# A nanobody at the strand and helix of dynein light chain

The starting design was a nanobody that sat with its CDR2 along a strand of avian dynein light chain and its CDR1 facing the neighbouring helix. All structures here were computed, so every effect on binding is a prediction, not a measurement.

Target sequence: MGDQKAVIKDTDMSEEMQQEAVDCAILALEKYNVEKEIAALIKREFEKKYSPTWHCIVGRKFGSYVSHETKHFIFFLVRGVNILLFKAG

Starting nanobody: QVQLVESGGGLVRTGGSLRLSCAASGSLDRYKRLKWYRQAPGLQREWIATINIDGVDLYASSVEGRFTGSRENEETVYLYLNNLEPEDTAVYYCEVIPRSTGESYWGQGTQVTVSS

Co-folded model of the target and the binder:
Amino acid sequence: MGDQKAVIKDTDMSEEMQQEAVDCAILALEKYNVEKEIAALIKREFEKKYSPTWHCIVGRKFGSYVSHETKHFIFFLVRGVNILLFKAG
Amino acid sequence: QVQLVESGGGLVRTGGSLRLSCAASGSLDRYKRLKWYRQAPGLQREWIATINIDGVDLYASSVEGRFTGSRENEETVYLYLNNLEPEDTAVYYCEVIPRSTGESYWGQGTQVTVSS
């Protein structure tokens, strides 16, 4: 129960895309322990489904300031890590 | 037709807990998701949680760590409200979305009042 929830901090994605981002992050966290590898998996999965170019940052604490395509941005917390995922370029 | 009843609101002290219920007609597997909102006096309705029947539950940052949704049986979704503060005072609503239609259905709401 506690491991299967996410906190949405900021987003302009559709509800379905938000759910896909969270689900993808859970799978990545189950597979990898290294933040860079988690981010790479999420980026690649979103590029397969929604076309390039996506960027993903995974960490426990970081600042960010980015430009992104409208409706293609999410910042969320799951299993103790913050994940920024957005499309740009 | 979807029939939807919220319950479990009440008056509690700061730091207290409540369990809200959202009972929708038929088995819960008829629905894709159930969403919780609240509306404090003079404010717009605020999304606070989405309980996905088949997926990961989502929460707004305003309720992080304090509110937890639960699907404990086939008929009712619960929202556990812990460590309540006066700012949580609001009417709490649920919205359900049937798999078959995708149309939103709303309850009449349940009042939560948190005193200092």

Numbering runs sequentially along each chain, not by an antibody scheme. The binder's D57 and Y59 made backbone hydrogen bonds with target strand residues Q4, A6 and I8. Binder V56 and L58 rested against the target's V22, and L58 also met I8. On the target helix, Q19 hydrogen-bonded to binder N52, while acidic E15 and E16 drew salt bridges from a binder cluster of K32, R33 and K35.

Each mutant was built on, and compared with, the best design so far, called the template.

## CDR2 along the target strand

Where N52->T, D57->G and L58->E were made, predicted affinity fell steeply. The mutant had no reliable placement on the target, so its new contacts are unknown. Glutamate plausibly suited the target's nonpolar I8 and V22 poorly, and glycine may have loosened the paired backbone.

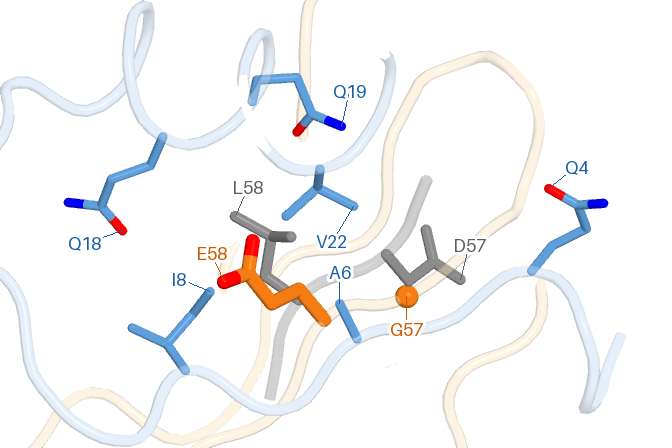
L58->E and D57->G overlaid on the template's pose near target A6, I8 and V22, with old side chains gray, new ones orange and target residues blue. These views use one predicted model apiece and draw its polar contacts as dashes; a bond that most other predictions lack is treated as absent in the text.

With G55->L and L58->I, binding was likely to be much poorer. No dependable complex emerged. Leucine added bulk where glycine had only grazed target Q19, while isoleucine branched closer to the backbone, perhaps spoiling the fit against I8 and V22.

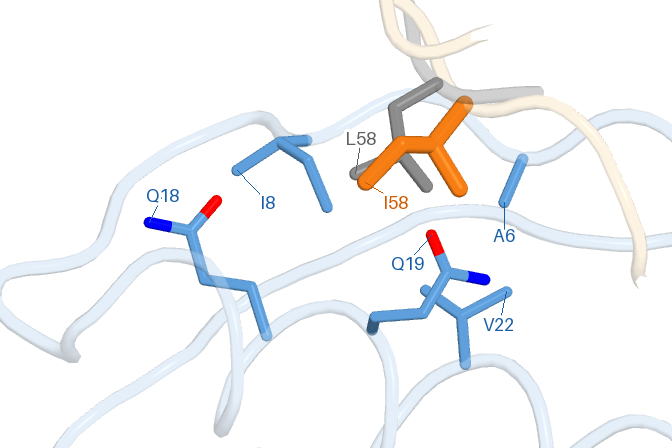
L58->I beside target I8, Q19 and V22.

All told, the V56->Y, D57->S and L58->Y mutant was predicted to bind far more weakly. Its position was uncertain, but two aromatic rings may have crowded the space around target V22 that smaller side chains had filled.

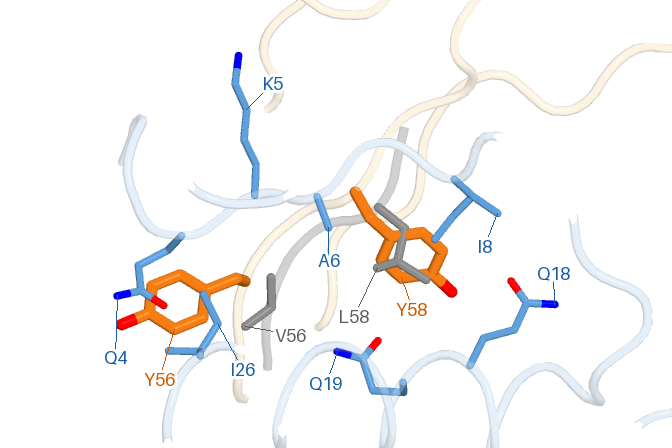
V56->Y and L58->Y on the template's pose, near target K5, I8 and Q19.

## The helix face and the strand beside it

Where K32->N, R33->M and Y59->S were made, modelled affinity dropped sharply. The mutant could not be placed with confidence. It lacked the positive charges that had paired with target E15 and E16 from positions 32 and 33, and the ring that had lain against target K5. Either loss could have mattered.

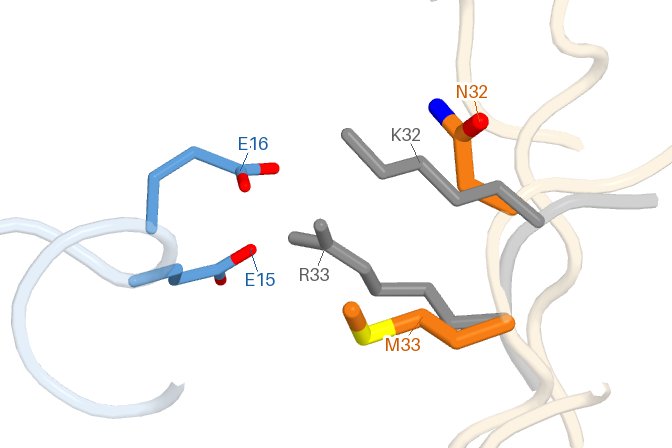
R33->M and K32->N on the template's pose, facing target E15 and E16.

Given V56->K and Y59->A, binding was expected to be far poorer. No clear binding mode appeared. Lysine may have been repelled by the target's K5, while alanine offered that residue little surface.

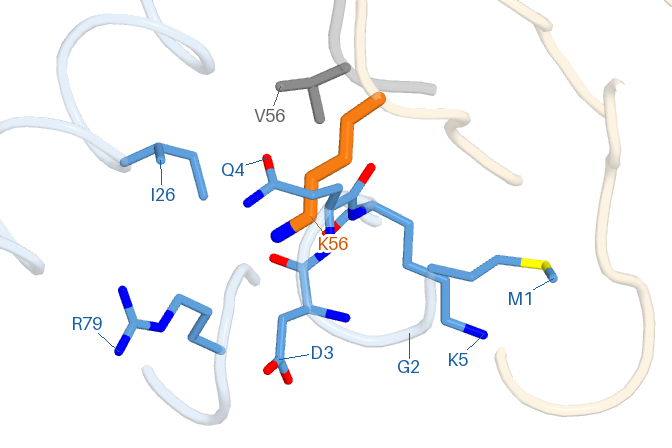
V56->K on the template's pose, near target Q4, K5 and I26.

Overall, the G55->S and V56->T mutant was predicted to bind more strongly, and it became the template. Serine formed a hydrogen bond to target Q19. Threonine, shaped much like valine, kept the old contacts and added a hydrogen bond to target D23, so small hydroxyl groups seemed to suit this polar patch. Binder L58 also gained contact with Q19, although binder K32 lost its salt bridge to E16.

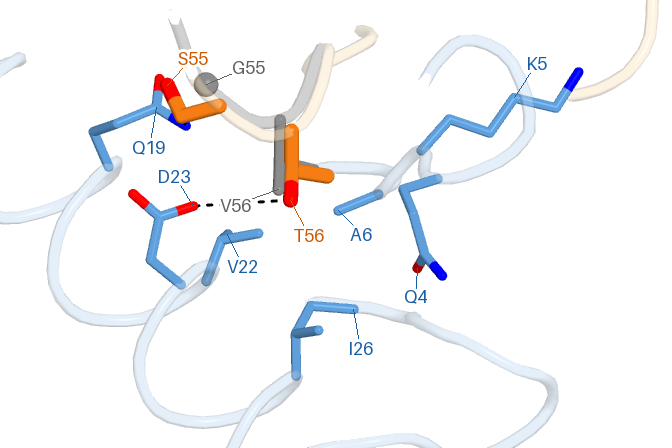
V56->T and G55->S beside target Q19, V22 and D23.

With S55->I, T56->P and L58->F, computed affinity plunged. The model offered no trustworthy arrangement. Both recently added hydroxyls were gone, and proline's rigid backbone or phenylalanine's bulk may have compounded the loss.

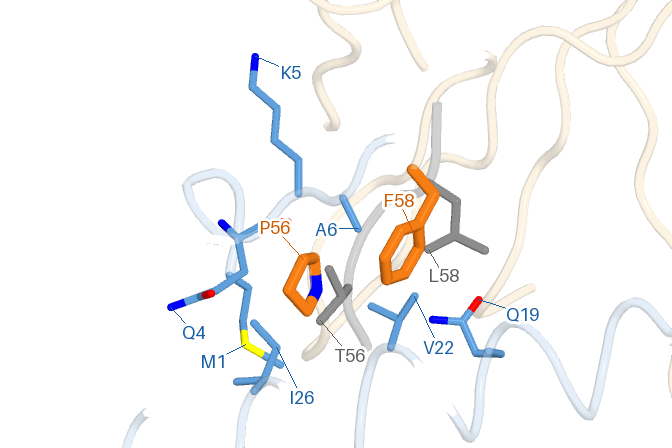
T56->P and L58->F on the template's pose, near target K5, Q19 and V22.

If T50->L and L58->F were made, binding was likely to be much weaker. Placement was again uncertain. Binder T50 had made no consistent target contact, but enlarging both residues may have disturbed the fit of position 58 among target I8, Q19 and V22.

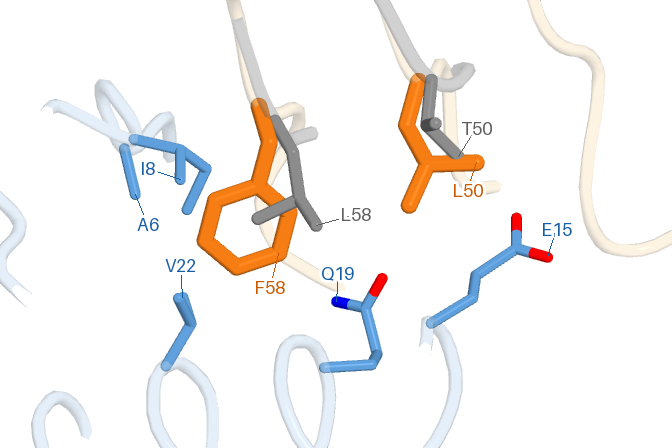
L58->F and T50->L on the template's pose, near target I8, E15 and V22.

The R33->L and Y59->W mutant was, on balance, predicted to bind more weakly. Tryptophan kept tyrosine's backbone bonds and its contact with target K5, while position 33 only brushed the target before and after. The contacts explain little, though removing a positive charge near target E15 may have cost something.

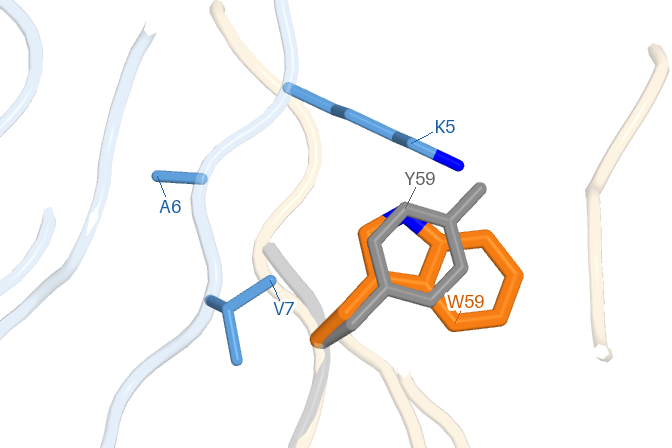
Y59->W beside target K5, A6 and V7.

Where S55->G and L58->I were made, predicted affinity sank a long way. No convincing complex formed. Glycine gave up the hydroxyl that had reached target Q19, and isoleucine again changed the shape presented to I8 and V22.

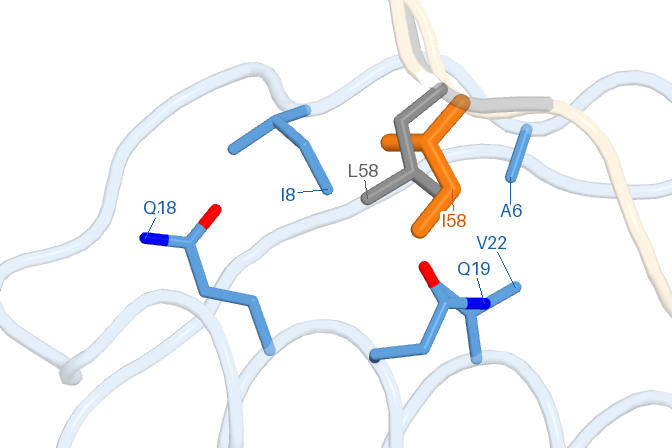
L58->I among target I8, Q19 and V22.

With D54->E, D57->S and L58->I, binding was expected to be much poorer. Binder position 54 still had no stable contact. Serine kept the backbone bond to target A6 but lost the one to Q4, and isoleucine lost touch with Q19. A new hydrogen bond from binder T56 to Q4 apparently did not compensate.

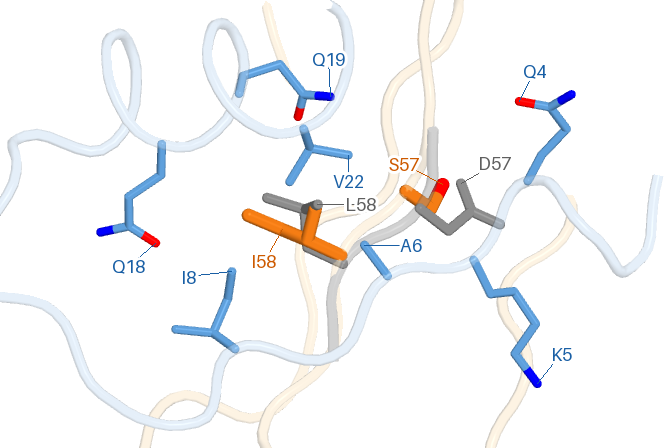
L58->I and D57->S beside target Q4, A6, I8 and Q19.

## Around the target's E15 and K5

All told, the K35->R, Y59->Q and P98->L mutant bound more strongly in the prediction and became the template. Arginine kept the salt bridge to target E15 and also lay against it, while binder Y37 gained a hydrogen bond there. Glutamine preserved tyrosine's contacts and added a hydrogen bond to target K5. These gains probably outweighed the loss of Q4 contacts from binder T56 and D57. Position 98, in CDR3, had no regular contact either way.

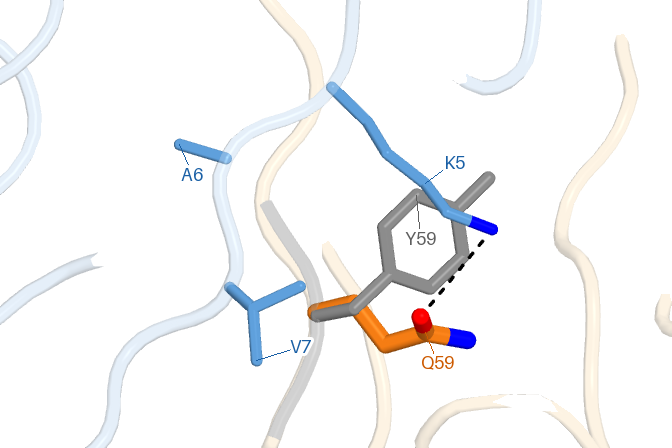
Y59->Q beside target K5, A6 and V7.

Where R35->K, T56->V and Q59->Y were made, modelled affinity declined. Lysine still bridged to target E15 and valine reached Q4, but the hydrogen bonds from binder Y37 to E15 and binder Q59 to K5 disappeared. Those losses may have outweighed the bonds that binder S55 gained to target Q19 and D23.

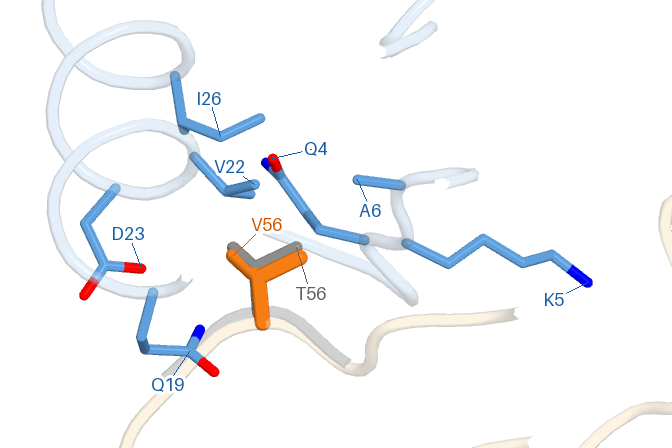
T56->V among target Q4, K5, V22 and D23.

If N52->R, T56->A and D57->E were made, binding was likely to be far better, and this mutant became the template. Arginine retained the hydrogen bond to target Q19, lay along that residue and reached E15 with a salt bridge. Alanine gave up contact with target K5 and V22 but met Q4, and its backbone bonded to both Q19 and D23. Glutamate leaned against K5 and restored the backbone bond to Q4.

Binder R33 and T50 also engaged E15, while binder R35 kept only its salt bridge and the side-chain bonds from Y37 and Q59 lapsed. Surrounding E15 with positive charge plausibly helped, but no single replacement can take the credit.

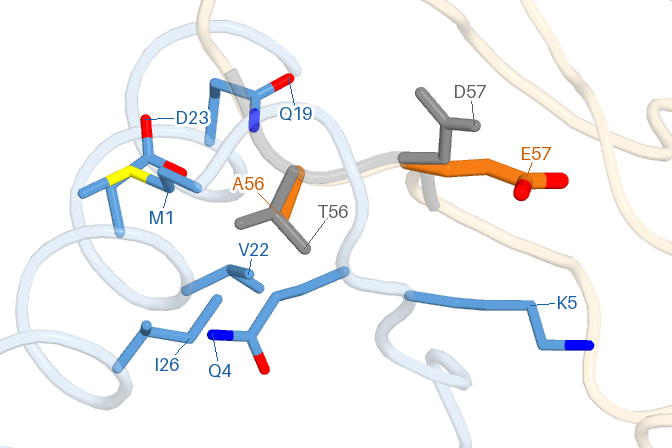
T56->A and D57->E beside target Q4, K5, Q19 and D23.

## The CDR2 turn and its neighbours

The R52->Y and D54->V mutant was predicted to bind far more weakly overall. It found no reliable position. Tyrosine could not reproduce arginine's salt bridge to target E15. Aspartate had only skimmed target M1 and G2, though valine might have altered the turn.

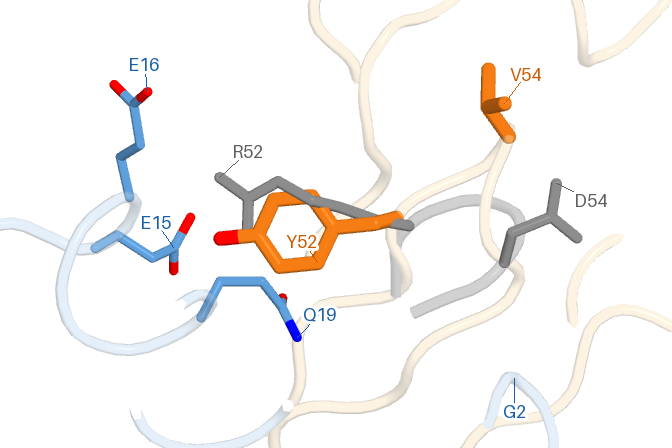
R52->Y and D54->V on the template's pose, near target G2, E15 and Q19.

Where S55->D and E57->I were made, computed affinity fell heavily. The complex was uncertain, but aspartate put a negative charge where serine had bonded to the target's acidic D23, suggesting repulsion. Isoleucine also removed a complementary charge beside target K5.

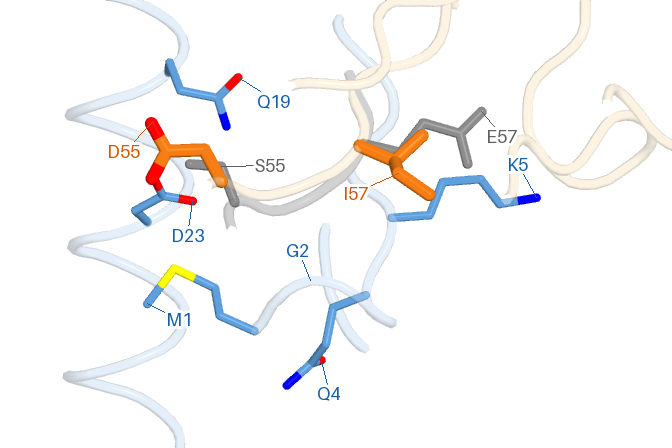
S55->D and E57->I on the template's pose, near target K5, Q19 and D23.

With A56->S, E57->D and L58->M, binding was likely to be much poorer. No dependable contacts were available to explain why such modest changes cost so much. Flexible methionine may have fitted target I8 and V22 less well than leucine.

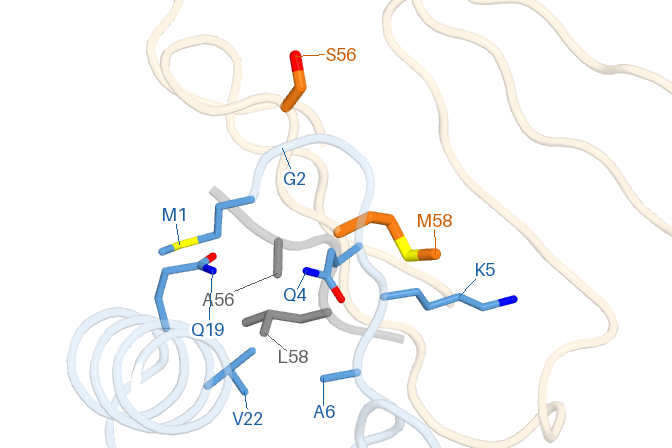
A56->S and L58->M on the template's pose, near target Q4, Q19 and V22.

Taken together, R35->S and A56->S were predicted to weaken binding greatly. Placement was unreliable here too. Serine at 35 could not form the salt bridge to target E15, and serine at 56 may have disturbed the backbone's approach to Q19 and D23.

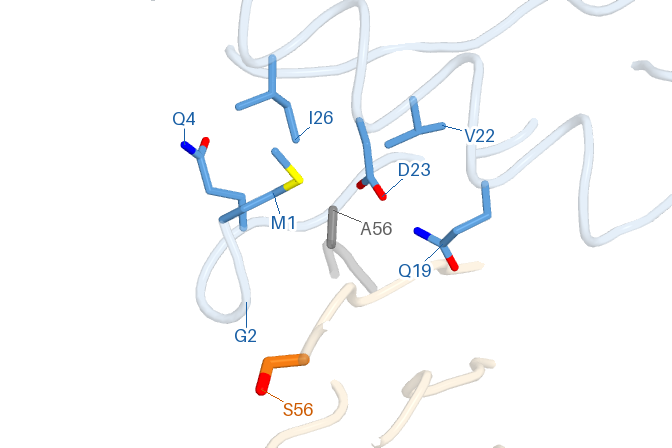
A56->S on the template's pose, near target Q4, Q19 and D23.

Where D54->I, L58->Y and Q59->L were made, predicted affinity tumbled. The model settled on no credible complex. Tyrosine may have overfilled the space between target I8 and V22, while the other replacements stripped polar groups from the turn and from beside target K5.

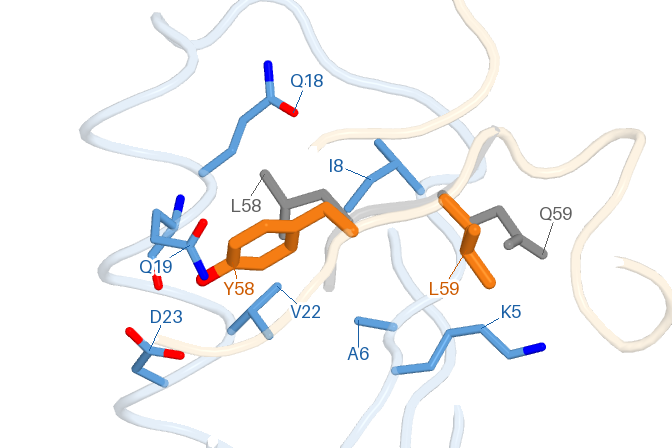
L58->Y and Q59->L on the template's pose, near target K5, I8 and V22.

## The whole interface

The best design was the N52->R, T56->A and D57->E mutant, which also carried G55->S, K35->R, Y59->Q and P98->L. It was predicted to bind far better than the start, with a confidently modelled interface.

Final nanobody: QVQLVESGGGLVRTGGSLRLSCAASGSLDRYKRLRWYRQAPGLQREWIATIRIDSAELQASSVEGRFTGSRENEETVYLYLNNLEPEDTAVYYCEVILRSTGESYWGQGTQVTVSS

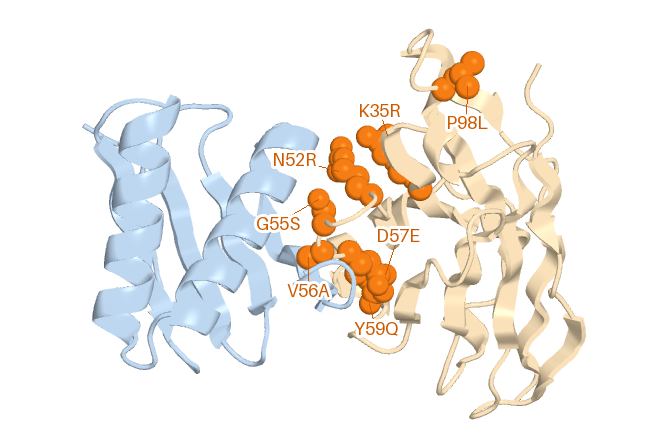
The final complex, with the target pale blue, the binder pale orange and side chains that differ from the start as orange spheres.

The predictions favored a binder whose backbone paired with the target strand through positions 57, 59 and 61, with glutamate at 57 and glutamine at 59 beside target K5. Around target E15, they favored arginines at binder positions 33, 35 and 52, supported by T50. Near target Q19 and D23, they preferred a compact turn with serine at 55 and alanine at 56, though smallness alone was no guarantee, since both mutants with serine at 56 fared badly.

The favored nonpolar contacts came from binder W47 against target I8 and binder L58 between I8 and V22. Every mutant that replaced this leucine was predicted to be far worse, although none changed it alone. With the same caution about combined replacements, the predictions argued against bulky residues at 55 and 56, an acid facing target D23, and removing positive charge around target E15.